Engineer: How does an antibody grip a patch crowded with charged side chains, where each one it covers loses some contact with water? That is the problem at this site on the plasmid maintenance system killer protein from Bacilli.

The target sequence is: MKLIYTNKTVKKQCTELRQAKKDFSDKIAVKLHQLINFLEAANSLASVTAFPKYHFHQLKGKRQGQFALDIDGRKSSYRLIVGFRDEDLEKVFPSPVEIEILKIEEVSNHYE

The starting antibody Fv is: VH: QITLKESGPTLVKPTQTLTLTCTVSGFSLALYPVHWIRQPPGKALEWLGVIYPSDTTDYNAAFMSRLTITKDNSKNQVVLTMNNMDPVDTATYYCARLNLLTNSFVYWGQGTLVTVSS VL: DIQMTQSPSSLSASVGDRVTITCKASQDNSTYVAWYQQKPGKAPKLLIYDDDKRQTGVPDRFSGSGYGTDFTFTISSLQPEDIATYFCQQKYGNGYTFGQGTKLEIK

A model of the two together, with the target as the first chain:
């Protein structure tokens, strides 16, 4: 998928392993970069939703309209917060194969 | 066809409560946050606050003691309530929405000028 | 608490001139800056987002750049229809901060 980073902090964390190791643990930094590589290689959102390891799910509360992926499994509090452009938001569940652009918004250590 | 439109009183006396309604069309309040932004005459824009799809809110700390934002998804309405109005609160009030690709305010209402005077 | 300081506060230039407006953040928030045009009695119009990307339908004479806390907006060749106030915007926390604006006039 084409990844768009919504701020400079998350762009550095997701594209520079040294920055991710500085901001997180070495384990989380490596897991984050494995997830980013998977997302870049995925043809569409359909490949992401079909892959249970990362547990793609919708967020609630202030983050309603945003989505998350697990970075280090379900027991870890680390999530990659993602979003979609305006015209794709309605397609997320009925037509994920049509979605080829993913917004990377935050690496969060706070659960939903 | 995304539209926002502010409605409410244009003249408010000091100490009174301002109530403005933003009527939206072309998008769902269950999916998109709506923001309130004001502009005093000849001055900078001031972000006031946001209501999220979940009905949670964030407010500018300078206004949070006087400010309440609510909504009704079925009516496509977002409501700004600001207590204890003062002449310095004279401004054009906008409701606005972000575009999710640009993360910037692409969609604005026309604005409504609210004058606070005796 | 972040402040966006624009320079200059007003500017008078001739058609065809290169115009440069700067915006300085009081601290490095590692966020992108947007630039807006506002004509009298109208809502703001987005011109530039993510420091340097043009919004759809915006002419290529408008450009932006930024690094750290210093952000620049440029009109490469001023046109008569560019008479407006221009201002920057940055996200801070869950809120937004706007520059005070630069009023642009034609000589």
């Amino acid at each position: 998928m084409k990844l768009i980073y919504t701020n400079k902090t998350v762009k550095k964390q997701c594209t520079e392993l040294r920055q991710a190791k500085k901001d997180f643990s070495d384990k989380i930094a490596v897991k984050l970069h494995q997830l980013i590589n998977f997302l870049e290689a995925a043809n569409s959102l359909a490949s992401v939703t079909a892959f249970p390891k990362y547990h793609f799910h919708q967020l609630k509360g202030k983050r309603q309209g945003q989505f998350a992926l697990d970075i280090d499994g379900r027991k870890s509090s680390y999530r990659l917060i993602v979003g979609f452009r305006d015209e794709d938001l309605e397609k997320v569940f009925p037509s994920p194969v049509e979605i080829e652009i993913l917004k990377i918004e935050e690496v969060s250590n706070h659960y939903e | 066809q995304i539209t926002l439109k502010e409605s409410g009183p244009t003249l408010v006396k000091p100490t009174q409560t301002l109530t403005l309604t933003c009527t939206v069309s072309g998008f769902s309040l269950a999916l998109y946050p709506v923001h309130w932004i004001r502009q005093p005459p000849g001055k900078a824009l001031e972000w006031l606050g946001v209501i999220y799809p979940s009905d949670t809110t964030d407010y500018n700390a300078a206004f949070m003691s006087r400010l309440t934002i609510t909504k009704d998804n079925s009516k496509n309405q977002v409501v700004l309530t600001m207590n204890n109005m003062d002449p310095v609160d004279t401004a054009t009030y906008y409701c606005a929405r972000l575009n999710l690709l640009t993360n910037s305010f692409v969609y604005w209402g026309q604005g409504t000028l609210v004058t606070v005077s005796s | 608490d972040i402040q966006m300081t624009q320079s200059p506060s007003s500017l008078s230039a001739s058609v065809g001139d290169r115009v440069t407006i700067t915006c300085k953040a009081s601290q490095d928030n590692s966020t992108y800056v947007a630039w807006y045009q506002q004509k009298p009695g109208k809502a703001p119009k987005l011109l530039i987002y993510d420091d340097d990307k043009r919004q759809t339908g915006v002419p290529d004479r408008f450009s932006g750049s930024g690094y750290g806390t210093d952000f620049t907006f440029t009109i490469s060749s001023l046109q008569p229809e560019d008479i407006a106030t221009y201002f920057c915007q940055q996200k801070y926390g869950n809120g937004y901060t706007f520059g005070q604006g630069t009023k642009l006039e034609i000589k």

Analyst: It has to repay that cost with polar partners and close packing. All structures and binding outcomes here are computed predictions, and none has been measured. H: and L: mark the binder's heavy and light chains, and target residues have no prefix. Numbering runs sequentially along each chain.

Engineer: How would H:P53T, in CDR-H2, change the binder's engagement with the target?

Analyst: It greatly weakens predicted engagement. The proline rests against Q64, whereas the threonine variant has no reliable bound arrangement. Proline restricts the backbone, so it may be holding this loop in shape.

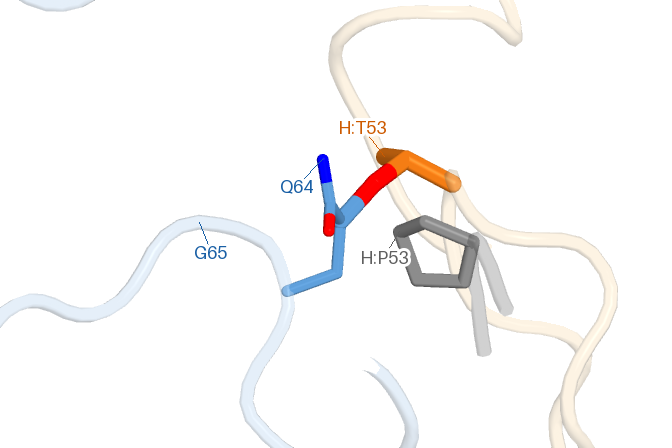
H:P53T is shown near Q64 and G65, with the old side chain gray, the new one orange and target residues blue. Throughout, dashed lines are the polar contacts of just the one model drawn; the description keeps to bonds found in a majority of the models.

Engineer: Consider H:S54R, next door. Does it raise, lower or preserve binding?

Analyst: It lowers predicted binding sharply. The small serine fits against G61 in a target loop, and with arginine the complex becomes uncertain. A long cation probably lacks room there and may be repelled by K62.

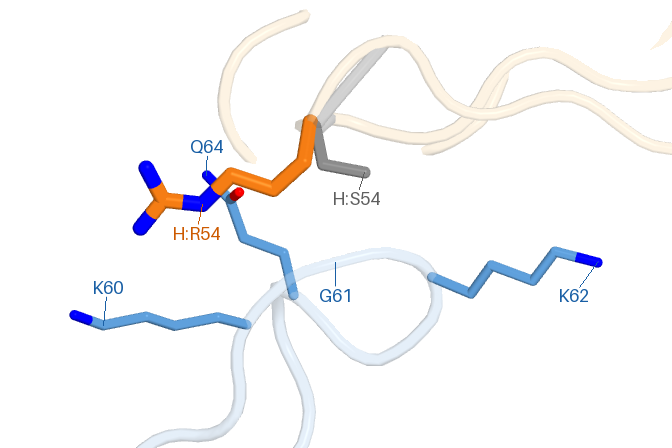
H:S54R is laid onto the parent's pose beside K60, G61, K62 and Q64.

Engineer: Does the L:T31Q variant, in CDR-L1, bind more tightly than the parent sequence?

Analyst: Yes, it is predicted to bind more tightly, and it becomes the parent sequence. Threonine only grazes K8, while the longer glutamine brushes both N7 and K8. Its reach may help, though such faint contacts don't fully explain the gain.

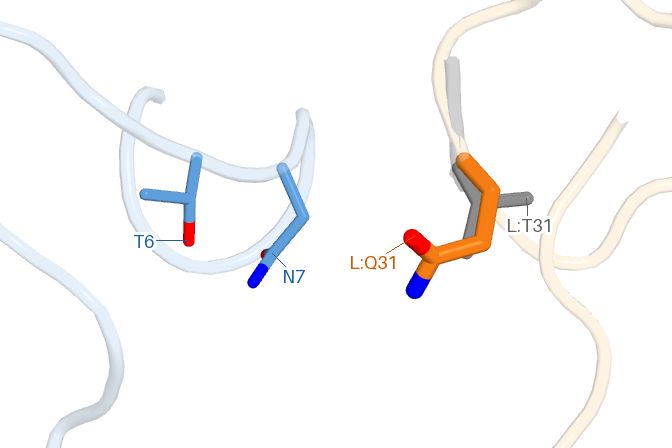
L:T31Q is shown with T6 and N7.

Engineer: How does H:Y107R, in CDR-H3, change affinity?

Analyst: Predicted affinity falls a long way. The tyrosine makes only glancing contact with D86. Arginine might seem a natural partner for that acid, yet the variant cannot be placed on the target with confidence.

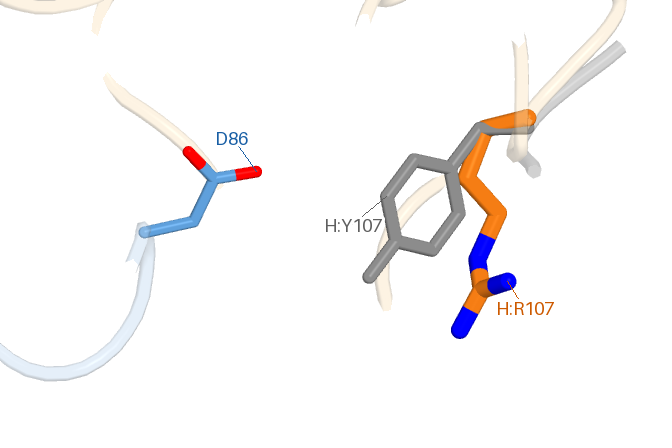
H:Y107R is shown with D86.

Engineer: I'm deciding whether to order H:Y107K. Does it bind better or worse than the parent sequence?

Analyst: Far worse, by prediction. The light touch on D86 again gives way to an uncertain complex. Since both cations fare badly, I infer that the aromatic ring supports the antibody's own structure.

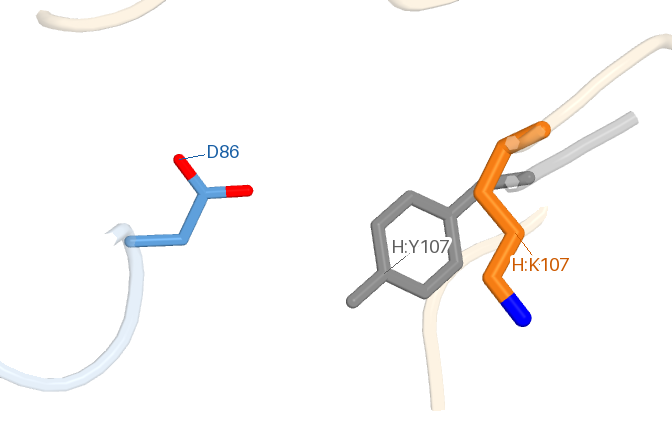
H:Y107K is shown with D86.

Engineer: How would H:Y32F, in CDR-H1, change engagement?

Analyst: It greatly strengthens modelled engagement and is carried forward. Tyrosine hydrogen-bonds to the backbone of D86 and leans on L89. Phenylalanine gives up that bond and lies against both of these helix residues. The hydroxyl may cost more to strip of water than its bond repays.

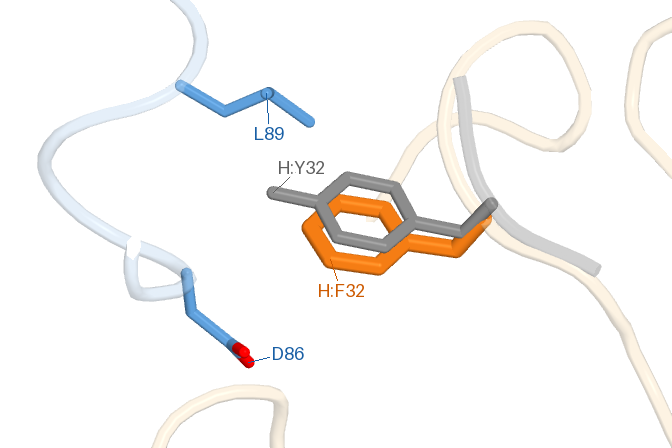
H:Y32F is shown with D86 and L89.

Engineer: Consider H:D58R, in CDR-H2. Does it raise, lower or preserve binding?

Analyst: It lowers computed binding severely. The aspartate sits against K62 and forms a salt bridge with it, while the arginine variant has no dependable placement. Reversing the charge likely turns attraction into repulsion.

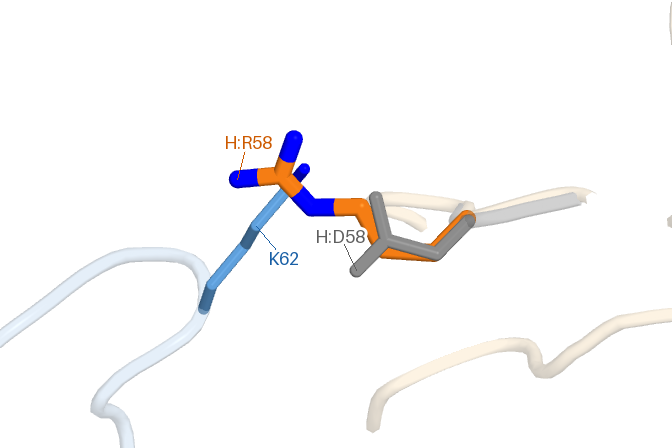
H:D58R is laid onto the parent's pose beside K62.

Engineer: Does the H:R97W variant, in CDR-H3, bind more tightly than the parent sequence?

Analyst: No, it is expected to bind much less tightly. Arginine forms a salt bridge with D86, and with tryptophan it is unclear how the antibody sits. A neutral ring cannot replace that charge pairing, and its bulk may also disturb the loop.

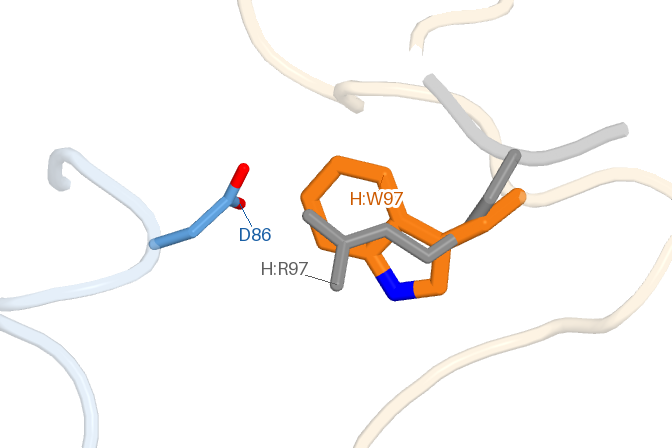
H:R97W is shown with D86.

Engineer: How does H:L100W, in the same loop, change affinity?

Analyst: Predicted affinity drops steeply. Leucine nestles against R85, D86 and L89, while its backbone hydrogen-bonds to D86 and K103. Tryptophan instead contacts F84, R85, I101 and K103. The backbone bond to K103 survives, and H:L101 gains one there too, but the bond to D86 goes. The larger ring seems to pull this position away from the helix.

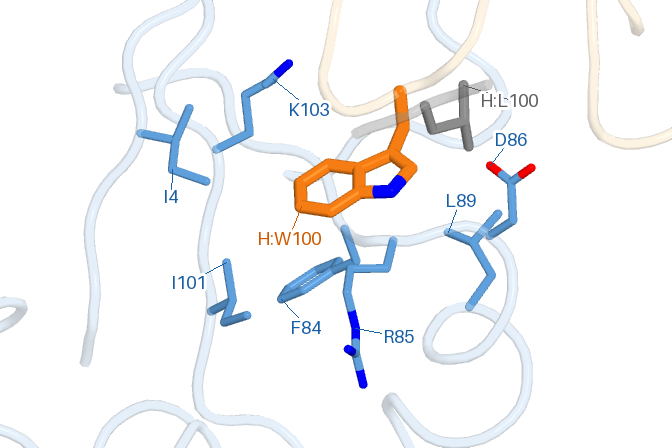
H:L100W is shown with I4, F84, R85, D86, L89, I101 and K103.

Engineer: If I order H:L100D, should I expect better or worse binding than the parent sequence?

Analyst: Expect much worse. Aspartate still touches R85 and D86 and hydrogen-bonds to D86 and K103, but it leaves L89 and puts a negative charge beside that of D86. Elsewhere, K62 loses its contact with H:Y52 and its salt bridge with H:D58, and K103 loses its hydrogen bond with H:N103. Both rounds suggest that this position suits a medium-sized nonpolar side chain.

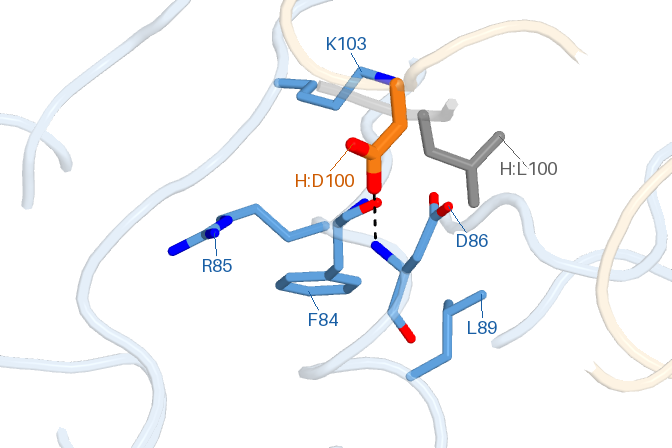
H:L100D is shown with F84, R85, D86, L89 and K103.

Engineer: How would H:F32V, back in CDR-H1, change engagement?

Analyst: It weakens predicted engagement. Phenylalanine covers D86 and L89, whereas valine scarcely reaches L89. H:T56 also parts from K62, and H:N103 loses its bond to K103. Being nonpolar is apparently not enough without the ring's reach.

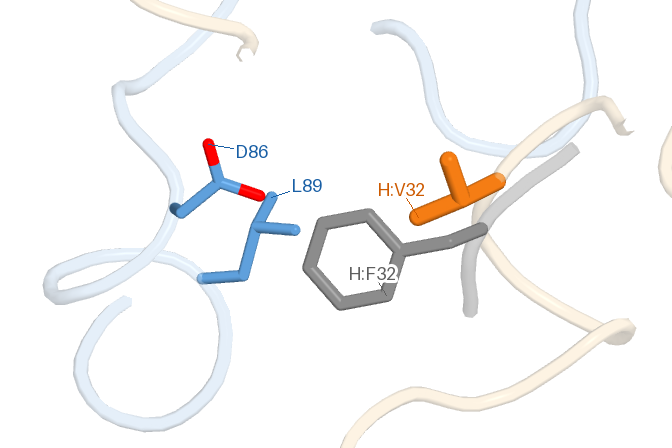
H:F32V is shown with D86 and L89.

Engineer: Consider H:F32A. Does it raise, lower or preserve binding?

Analyst: It lowers modelled binding greatly. Alanine gives up D86 and L89 and keeps no consistent contact with the target, and H:T56 again leaves K62. The series suggests that this spot favors aromatic bulk without a polar tip, so phenylalanine stays.

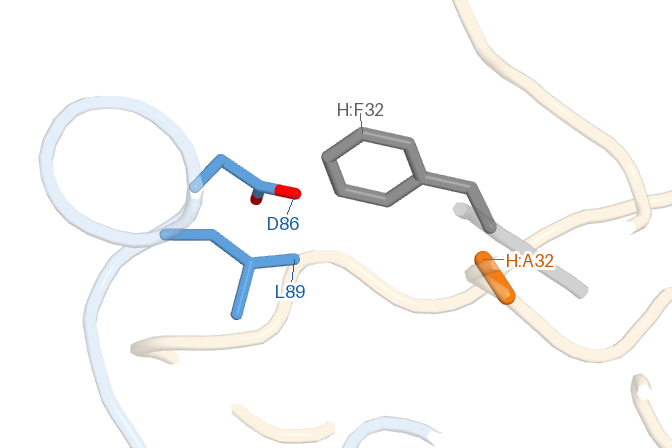
H:F32A is shown with D86 and L89.

Engineer: Does the L:Y32T variant, in CDR-L1, bind more tightly than the parent sequence?

Analyst: No, far less tightly in the prediction. This tyrosine spreads across T6, N7 and K8, and no convincing complex emerges with threonine. A short, branched side chain probably cannot span that stretch.

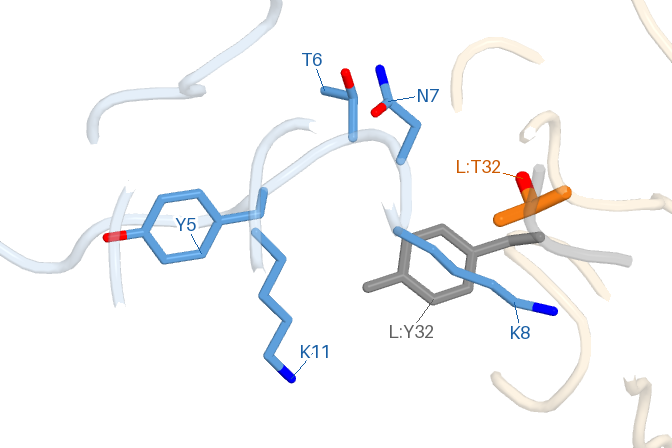
L:Y32T is shown with Y5, T6, N7, K8 and K11.

Engineer: How does H:L101Y, in CDR-H3, change affinity?

Analyst: Predicted affinity is about the same, so the parent sequence keeps leucine. Leucine skims I4, R85 and D86, while tyrosine settles more firmly on I4 and R85. The closer packing brings no clear gain, and the contacts don't say why.

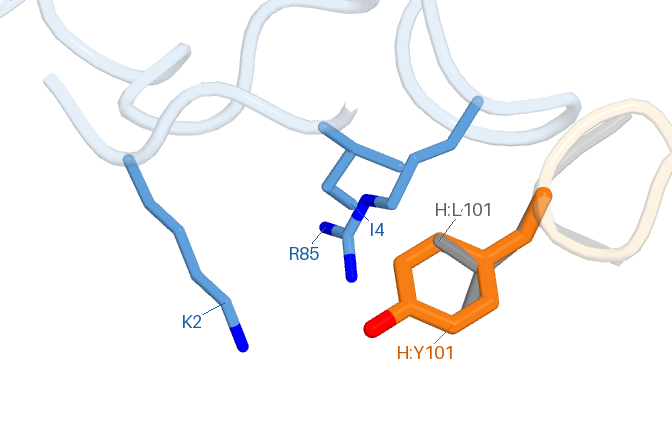
H:L101Y is shown with K2, I4 and R85.

Engineer: I'm deciding whether to order L:S30G, in CDR-L1. Does it bind better or worse than the parent sequence?

Analyst: Better; predicted binding improves, and the edit is kept. Serine touches T9 and makes a backbone-to-backbone hydrogen bond with K8. Glycine makes such bonds with both K8 and T9. Losing the side chain plausibly lets the loop bend closer to this helix.

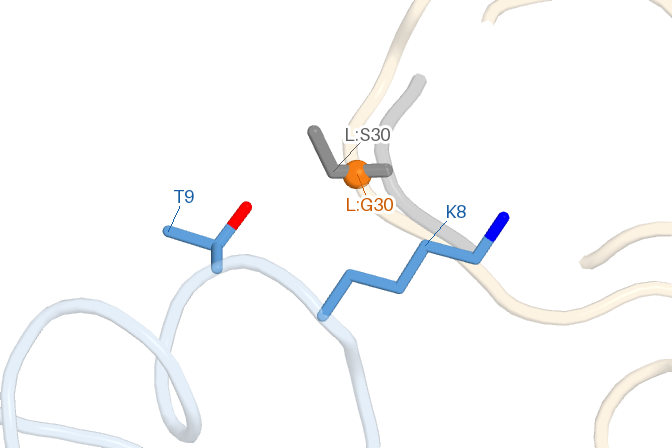
L:S30G is shown with K8 and T9.

Engineer: How would H:T56D, in CDR-H2, change engagement?

Analyst: It strengthens computed engagement and joins the parent sequence. Threonine and aspartate both lie against K62. Extra negative charge near that lysine probably helps, although no new salt bridge appears.

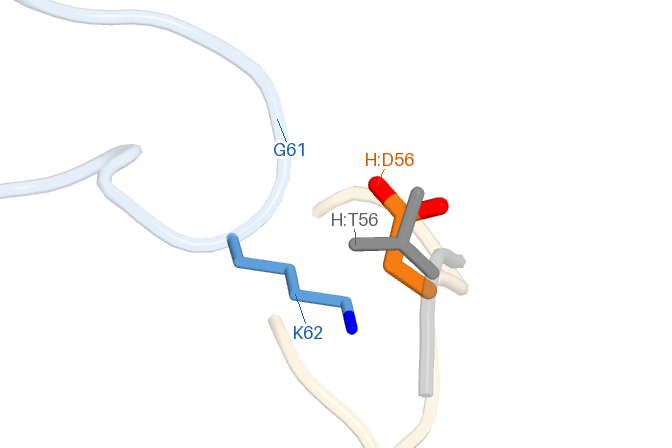
H:T56D is shown with G61 and K62.

Engineer: Consider H:Y52W, in the same loop. Does it raise, lower or preserve binding?

Analyst: It lowers predicted binding, so tyrosine stays. Either ring rests on K62, which leaves the drop unexplained by contacts alone. The larger indole may fit less comfortably.

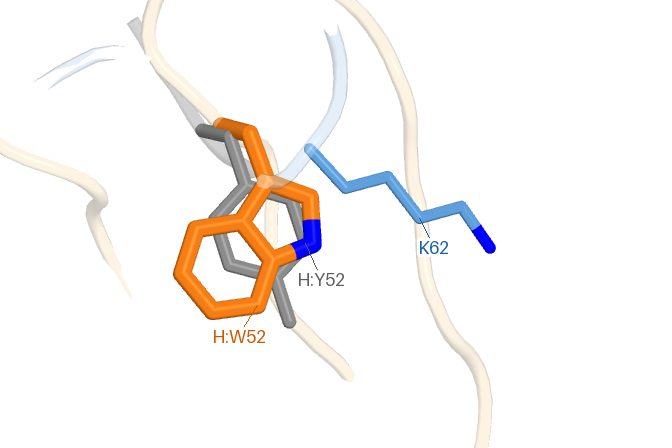
H:Y52W is shown with K62.

Engineer: Which design ranks best overall?

Analyst: The one carrying L:T31Q, H:Y32F, L:S30G and H:T56D. It is predicted to bind far better than the start, and its interface is modelled with confidence.

Its sequence is: VH: QITLKESGPTLVKPTQTLTLTCTVSGFSLALFPVHWIRQPPGKALEWLGVIYPSDDTDYNAAFMSRLTITKDNSKNQVVLTMNNMDPVDTATYYCARLNLLTNSFVYWGQGTLVTVSS VL: DIQMTQSPSSLSASVGDRVTITCKASQDNGQYVAWYQQKPGKAPKLLIYDDDKRQTGVPDRFSGSGYGTDFTFTISSLQPEDIATYFCQQKYGNGYTFGQGTKLEIK

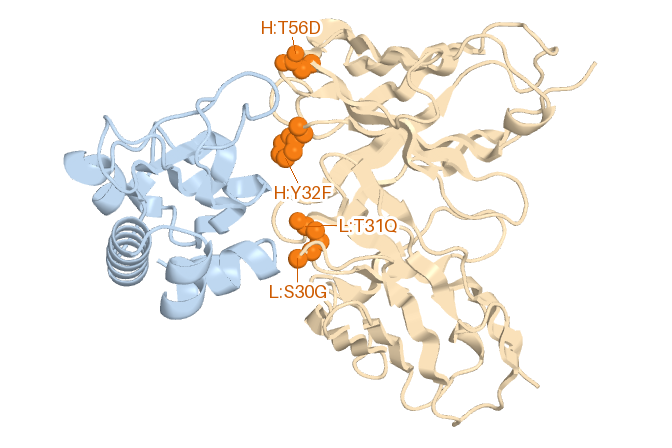
The final complex is shown with the target pale blue, the binder pale orange and the side chains that differ from the start as orange spheres.

Engineer: What does this target want from a binder?

Analyst: Around D86 and L89, the predictions favor well-sized nonpolar groups, phenylalanine at H:32 and leucine at H:100, with H:R97 pairing with D86 and H:N103 bonding to K103. Around K62, they favor acids at H:56 and H:58 beside the ring of H:Y52, with rigid H:P53 and small H:S54 fitting the same target loop. Along T6 to T9, they favor glycine at L:30 for backbone bonding, glutamine at L:31 and the broad ring of L:Y32, while L:D51 keeps its salt bridge with K8.

They disfavor positive charge at H:54, H:58 or H:107, shrinking the ring at H:32 or L:32, an acid at H:100, and tryptophan at H:52, H:97 or H:100.